A methionine on one of the target's loops was the most distinctive residue of the site, a hydrophobic side chain on a surface that also offered a tryptophan, a valine and two arginines. The target was a PARP-type domain-containing protein from Euteleostomi, possibly a single domain of it, and the binder was a helical minibinder of 83 residues. All structures and outcomes here were computed, and none was confirmed by experiment.

Target sequence: MAESSDRLYRAECAKSGRASCKKCGESIPRDSLRMAFMVQSPMCQGKVPHWYHFSCLWKVGHSIRQPGIEVDGFSELRWDDQQKVKKAAEAGGSHPPLPCCQLL

Starting binder: SMSIAELLEEVIRILERSEDSDERKWRRVAYGIFLEETGDPDDAAEIVGKMSKEEAIEALKRAKGPKSPRIRRLLEEVKEELQ

This is the structural model for those sequences.
């Protein structure tokens, strides 16, 4: 988790229903497609995941051009989930970016 | 009426002065902070499970900004238990 990956994003199907979305605060259902923004934490070495519902990730203004390269775990997703991520990335890339995301 | 940040600083001071390794208490505090950051109990537990006391204290010192009421309650509980 603190190791190795340069990728800013991760995708997986949630293994438990205990995680909460960083955008809306609600739980992320077990077995649902979820995505993380991988953040360098000031509190430890390496990056830690900030988890979101699949739909919530795009609402905070993230842009992903090549999900197969930029998203850790993309190749391990079911084909339907891969297509969902690709389609959302194309649509999210057309949305105006949020100014606060650019100032980080 | 202490702020959450002031309460965190007080817990850190108590942990630094303790000559006994109160591993469960400092791990609970660190777990709460990483749970709030990641949103995932499993990720938080894995991160904290690999830390030494010294690493956890350093991480707590770098934690900043307002924390949820759940973190306030956690800090109050741990502070009481450490005294």
């Amino acid at each position: 988790m603190a190791e190795s990956s340069d990728r800013l994003y991760r995708a997986e199907c949630a293994k438990s229903g205990r995680a909460s979305c960083k955008k809306c605060g609600e739980s992320i259902p077990r077995d649902s497609l979820r995505m993380a923004f991988m953040v360098q934490s000031p509190m430890c070495q390496g990056k830690v995941p900030h988890w979101y519902h699949f739909s919530c990730l795009w609402k905070v203004g993230h842009s992903i051009r090549q999900p197969g390269i930029e998203v850790d775990g993309f190749s391990e997703l079911r084909w339907d989930d891969q297509q969902k991520v690709k389609k959302a990335a194309e649509a999210g890339g057309s949305h105006p970016p949020l100014p606060c995301c650019q100032l980080l | 009426s202490m702020s959450i940040a002031e309460l965190l600083e007080e817990v850190i001071r108590i942990l630094e002065r303790s000559e006994d390794s109160d591993e469960r208490k400092w791990r609970r505090v660190a777990y709460g902070i990483f749970l709030e950051e990641t949103g995932d109990p499993d990720d938080a537990a894995e991160i904290v499970g690999k830390m030494s006391k010294e690493e956890a204290i350093e991480a707590l010192k770098r934690a900043k900004g307002p924390k949820s009421p759940r973190i306030r309650r956690l800090l109050e509980e741990v502070k009481e238990e450490l005294q």

In the starting model, binder Ile33, Phe34, Glu37, Ala59 and Ala63 gathered around that methionine, target Met43. The end of binder helix 2 lay against target Val48, while the following loop and the start of helix 3 presented Asp40, Asp42 and Asp43 to target Arg34, Arg18 and Trp51, respectively. Every replacement was made in the binder and judged against the baseline, the best design up to that point.

Round 1 introduced p.Thr38Asp, and the variant underperformed in silico. Threonine, at the end of helix 2, had rested against target Val48, whereas the aspartate variant could not be placed reliably on the target. A charge beside a hydrophobic side chain was probably unfavorable, and threonine stayed.

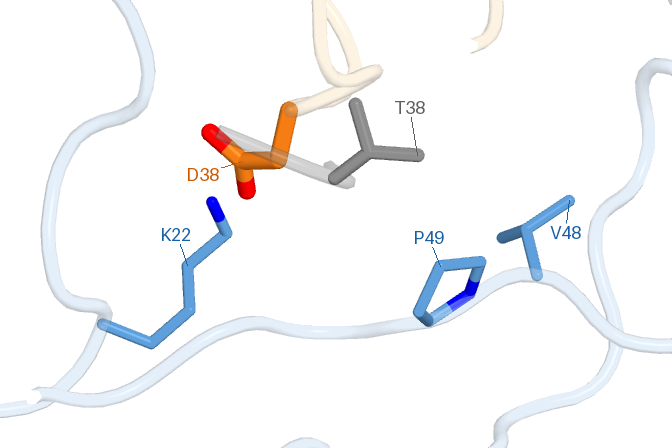
The p.Thr38Asp replacement near target Lys22, Val48 and Pro49, with the old side chain in gray, the new one in orange and target residues in blue. In every panel, a dashed line is a polar contact in that particular model; the text follows the consensus of the predictions, so the two can differ.

With p.Ile33Tyr in round 2, predicted affinity was far higher. Both side chains reached target Met43 from helix 2, although binder Glu37 now lost its own contact with that residue. An aromatic ring offers a broad, polarizable face to methionine's sulfur and methyl group, which may explain the gain. Tyr33 entered the baseline.

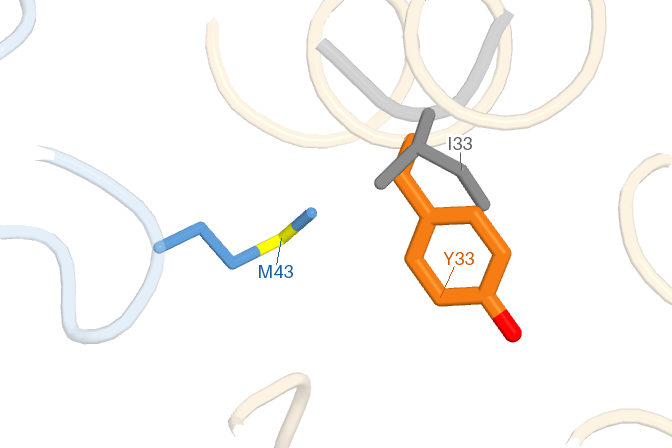
The p.Ile33Tyr replacement beside target Met43.

Round 3 combined p.Asp43Ala and p.Ala63Gly, and the pair was predicted to bind far worse. In helix 3, alanine still touched target Pro49 but could not keep aspartate's hydrogen bond to target Trp51. Binder Asp40 took up a bond to that tryptophan and lost its salt bridge to target Arg34. Glycine, in the loop after helix 4, gave up the contact with target Met43. Either replacement could have been responsible, and neither was kept.

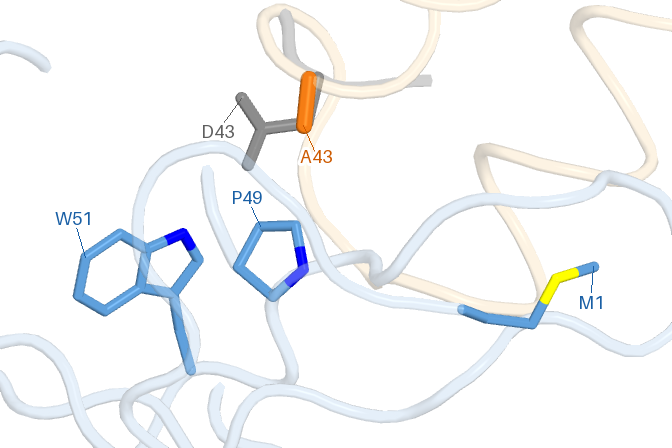
The p.Asp43Ala replacement with target Met1, Pro49 and Trp51.

In round 4, p.Arg62Phe left predicted affinity essentially unchanged. The helix 4 arginine had both leaned on target Pro42 and hydrogen-bonded to its backbone, and phenylalanine retained only the packing. A ring against proline may have made up for the missing bond. The baseline kept arginine.

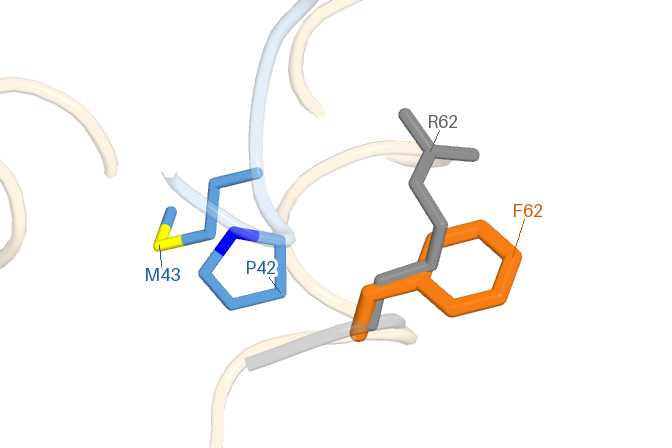
The p.Arg62Phe replacement near target Pro42 and Met43.

The round 5 variant, carrying p.Asp40Leu and p.Asp43Ile, was expected to be a much weaker binder. Binder Asp40 had paired with target Arg34 and touched target Ala19 and Trp51, while binder Asp43 had hydrogen-bonded to the same tryptophan. No dependable binding arrangement emerged for the variant. Hydrocarbon side chains can supply neither polar interaction, a likely reason for the drop, and both aspartates remained.

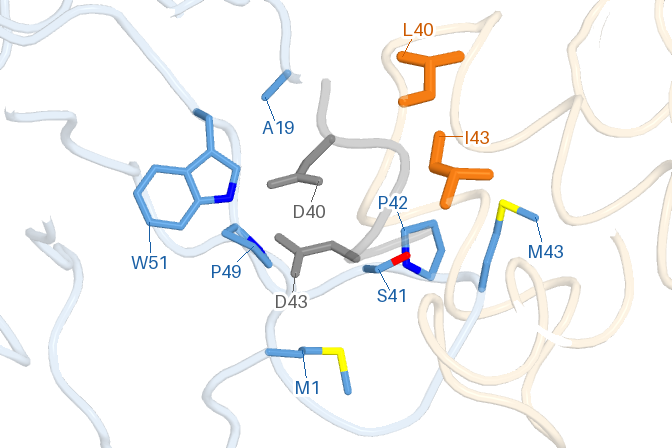
The p.Asp40Leu and p.Asp43Ile variant laid onto the baseline's pose, with target residues including Ala19, Pro49 and Trp51.

Round 6 made the single replacement p.Asp43Asn, and predicted affinity was far lower. Aspartate had met target Pro49 and Trp51, but with asparagine the binder's placement became uncertain. Because the two side chains are nearly the same size, the result suggested that the carboxylate itself mattered, perhaps as a stronger acceptor for the indole NH. The baseline stood.

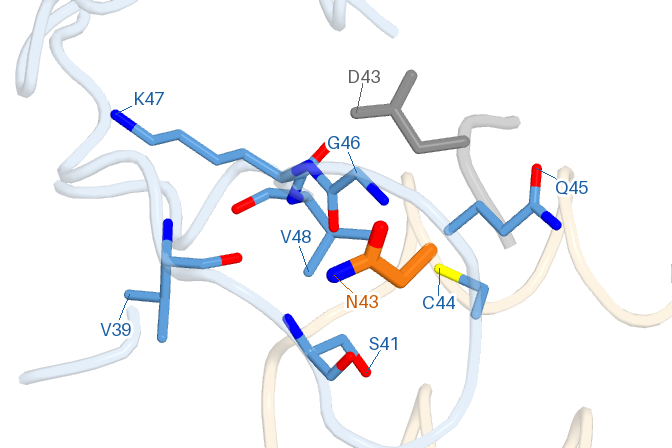
The p.Asp43Asn variant laid onto the baseline's pose, with target residues including Ser41, Cys44 and Val48.

In round 7, p.Thr38Ile with p.Asp40Pro underperformed in silico by a wide margin. In the baseline, Thr38 touched target Val48 and Pro49 and shared a backbone hydrogen bond with target Trp51. The variant gave no trustworthy complex to compare. Proline removed the charge that had paired with target Arg34 and may have distorted the loop, while isoleucine added bulk just before it. Their effects could not be separated, and both were dropped.

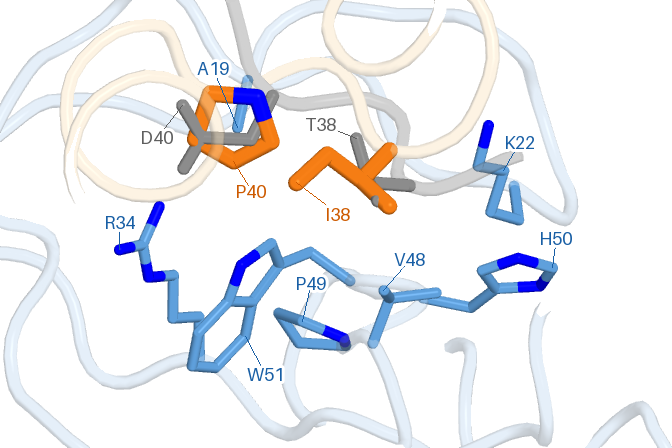
The p.Thr38Ile and p.Asp40Pro replacements among target residues including Arg34, Val48, Pro49 and Trp51.

Round 8 paired p.Glu37His with p.Gly39Leu and was predicted to bind worse. In helix 2, histidine kept the backbone hydrogen bond to target Lys22 but lost glutamate's bonds to target Ser41 and His50, along with its packing. The loop leucine preserved glycine's backbone bond to target Ser20 and added packing against target Ser20 and Lys22, while binder Glu36 lost its bond to that lysine. The added surface apparently did not repay the polar losses, so the baseline was unchanged.

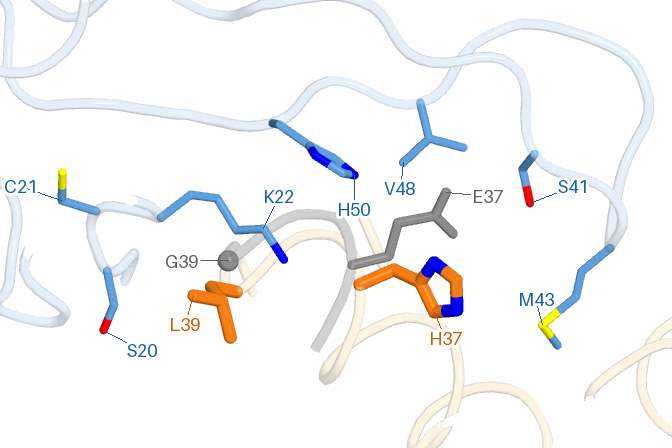
The p.Glu37His and p.Gly39Leu replacements with target residues including Ser20, Lys22, Ser41 and His50.

Round 9 brought p.Phe34Leu and p.Pro66Ile, which together outperformed the baseline in silico. In helix 2, leucine held on to target Met43 but not target Cys44. Isoleucine reached target Pro42 from a loop position where proline had made no lasting contact. Binder Glu37 lost its bond to target Lys22 and its packing on target His50, and binder Ala63 eased away from target Met43. The new hydrophobic contact was a plausible source of the gain, but neither replacement was tested alone. Both joined Tyr33 in the baseline.

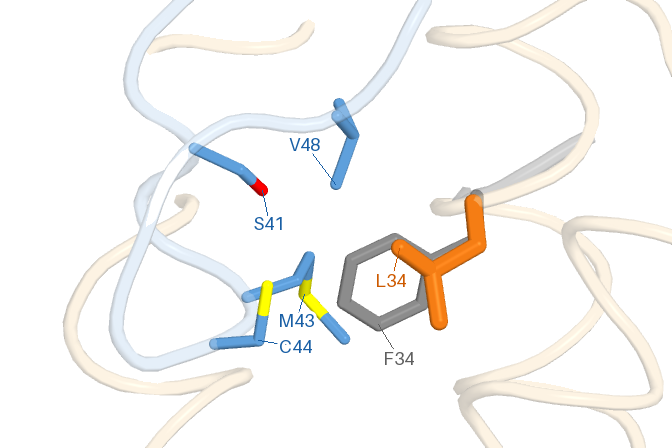
The p.Phe34Leu replacement near target Ser41, Met43, Cys44 and Val48.

After p.Glu37Leu in round 10, predicted affinity was much lower. Leucine touched target Met43 and made backbone bonds to target Lys22 and His50, but glutamate's hydrogen bond to target Ser41 and contact with target Val48 disappeared. Neighboring binder Thr38 also let go of target Pro49 and Trp51. Glutamate, which was retained, seemed to help seat the end of helix 2.

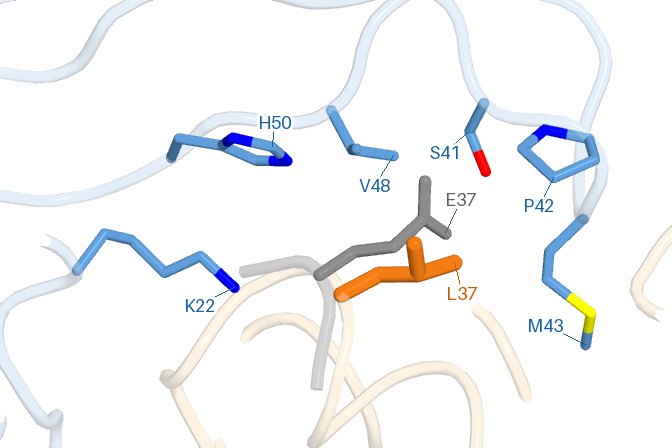
The p.Glu37Leu replacement with target residues including Ser41, Met43, Val48 and His50.

Round 11 tried p.Glu37Ser, giving what was expected to be a far weaker binder. At this position only the backbone bond to target His50 survived, and binder Thr38 lost the same contacts as in the previous round. Serine was presumably too short to reach target Ser41 or Val48, so polarity alone did not suffice. Glutamate again stayed.

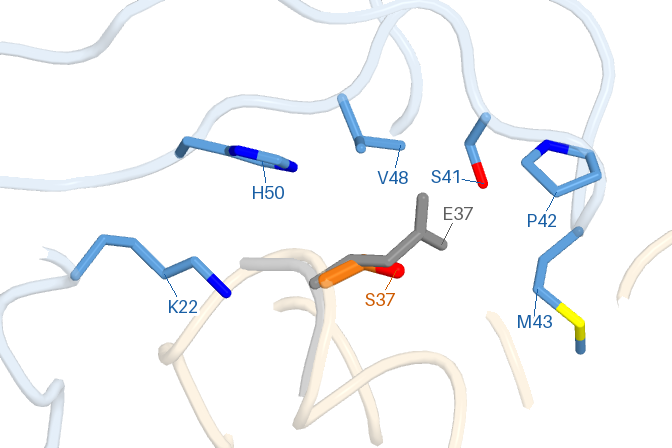
The p.Glu37Ser replacement with target residues including Lys22, Ser41, Val48 and His50.

In round 12, the p.Ala59Met variant was predicted to bind much worse. Old and new residues alike touched target Met43 from helix 4, but the surroundings shifted. Binder Glu37 and Ala63 gained contact with the target methionine, binder Leu34 lost it, and binder Thr38 parted from target Pro49 and Trp51. The longer side chain probably crowded the pocket and displaced the interface, and alanine was kept.

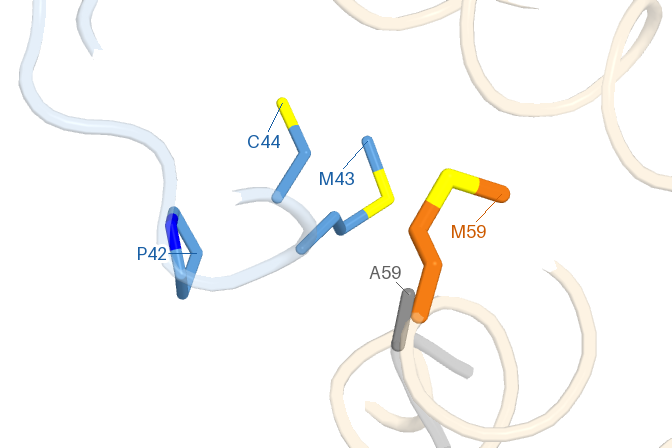
The p.Ala59Met replacement beside target Pro42, Met43 and Cys44.

Round 13 joined p.Arg62Trp to p.Ala63Met, and the design underperformed heavily in silico. Tryptophan exchanged arginine's hydrogen bond to the backbone of target Pro42 for packing, and methionine pressed on target Pro42 and Met43, which alanine had only grazed. The contacts did not explain so large a drop, though two bulky neighbors may have been too much for this spot. Neither was carried forward.

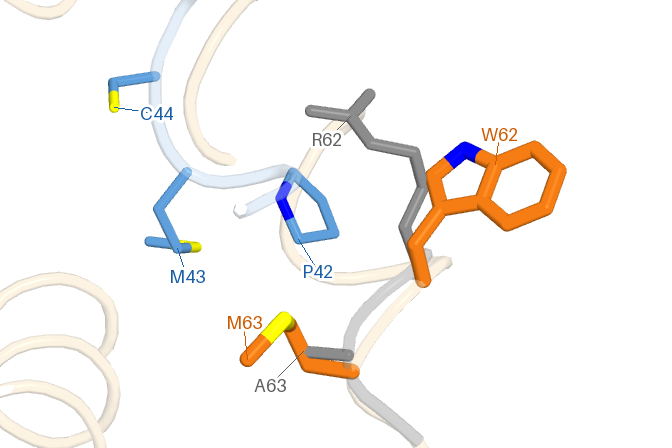
The p.Arg62Trp and p.Ala63Met replacements near target Pro42, Met43 and Cys44.

For p.Glu37Phe with p.Asp43Val in round 14, predicted affinity was lower. Phenylalanine lacked the hydrogen bond to target Ser41 but spread across target Val39, Ser41, Pro42, Val48 and His50. Valine touched target Met1 and Pro49 instead of bonding to target Trp51. Binder Asp40 again switched from its salt bridge to a bond with that tryptophan, and binder Thr38 lost target Pro49 and Trp51. The ring's broad packing may have cushioned these losses, but the baseline held.

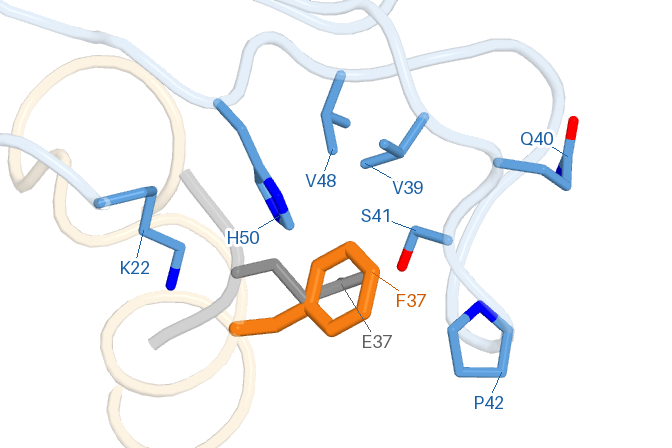
The p.Glu37Phe replacement among target residues including Val39, Ser41, Pro42, Val48 and His50.

Round 15 combined p.Thr38Ile and p.Asp43Ala, and the result was expected to be a much weaker binder. Isoleucine kept target Val48 but lost target Pro49 and the backbone bond to target Trp51, while alanine made no persistent contact. Binder Asp40 gained a bond to the tryptophan, but the salt bridge between binder Asp42 and target Arg18 broke. Disturbing two links to the same target strand probably loosened the whole region, and both replacements were discarded.

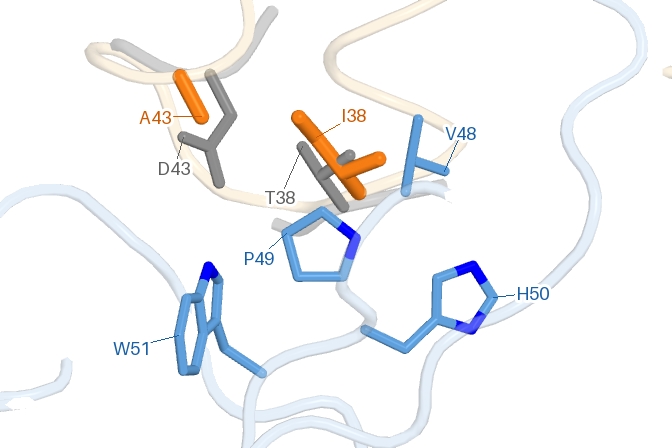
The p.Thr38Ile and p.Asp43Ala replacements with target Val48, Pro49, His50 and Trp51.

In round 16, p.Ala30Leu underperformed in silico. Like alanine, leucine only brushed target Met43 from helix 2. Binder Leu60 lost its contact with that methionine, while binder Glu37 gained contacts with target Lys22, Ser41 and His50. The extra bulk may have nudged its neighbors without adding useful surface, and alanine remained.

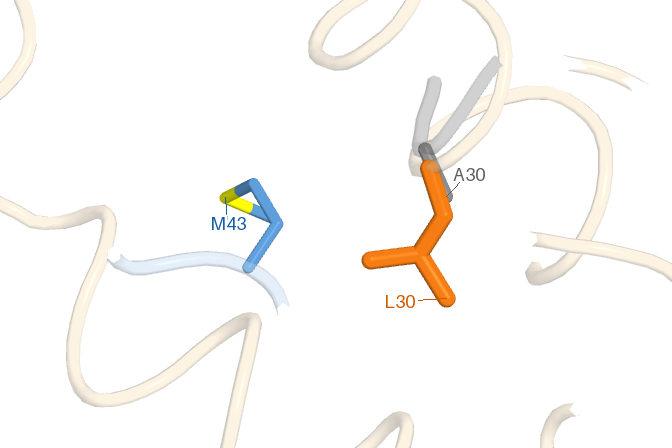
The p.Ala30Leu replacement beside target Met43.

The best design overall was the baseline set in round 9, carrying p.Ile33Tyr, p.Phe34Leu and p.Pro66Ile. It was predicted to bind far better than the starting design, and its interface was modelled with confidence.

Final binder: SMSIAELLEEVIRILERSEDSDERKWRRVAYGYLLEETGDPDDAAEIVGKMSKEEAIEALKRAKGIKSPRIRRLLEEVKEELQ

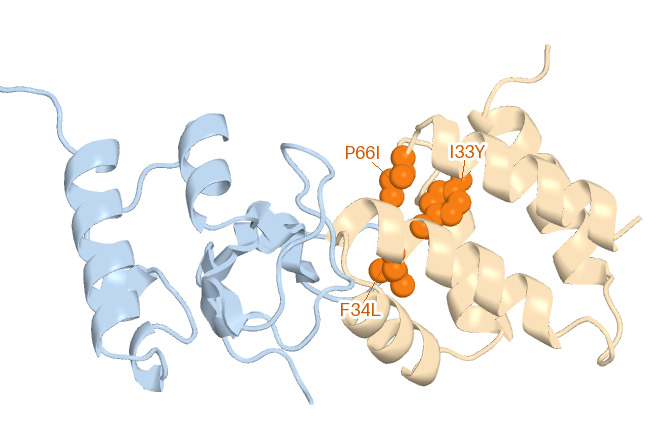
The whole final complex, with the target in pale blue, the binder in pale orange and side chains that differ from the start as orange spheres.

Taken together, the predictions favored a fitted hydrophobic pocket around target Met43, with an aromatic Tyr33 supported by binder Leu34, Met51, Leu60 and a small Ala59. Binder Ile66 covered target Pro42, although its benefit was seen only together with Leu34. At binder position 62, arginine and phenylalanine fared about equally.

Beside that pocket, the predictions favored specific polar side chains on the binder: Glu37 reaching target Ser41, Thr38 against target Val48 and Pro49, Asp40 paired with target Arg34, and Asp43 bonded to target Trp51. Single replacements supported the preferences at positions 37, 38 and 43, whereas Asp40 was changed only in pairs and binder Asp42, the partner of target Arg18, was never varied. The changes to avoid were removing the tested carboxylates, even for an amide at position 43, putting a negative charge at position 38, and adding bulk at position 30, at 59, or at 62 and 63 together. Extra packing that came at the cost of this polar network consistently went with lower predicted affinity.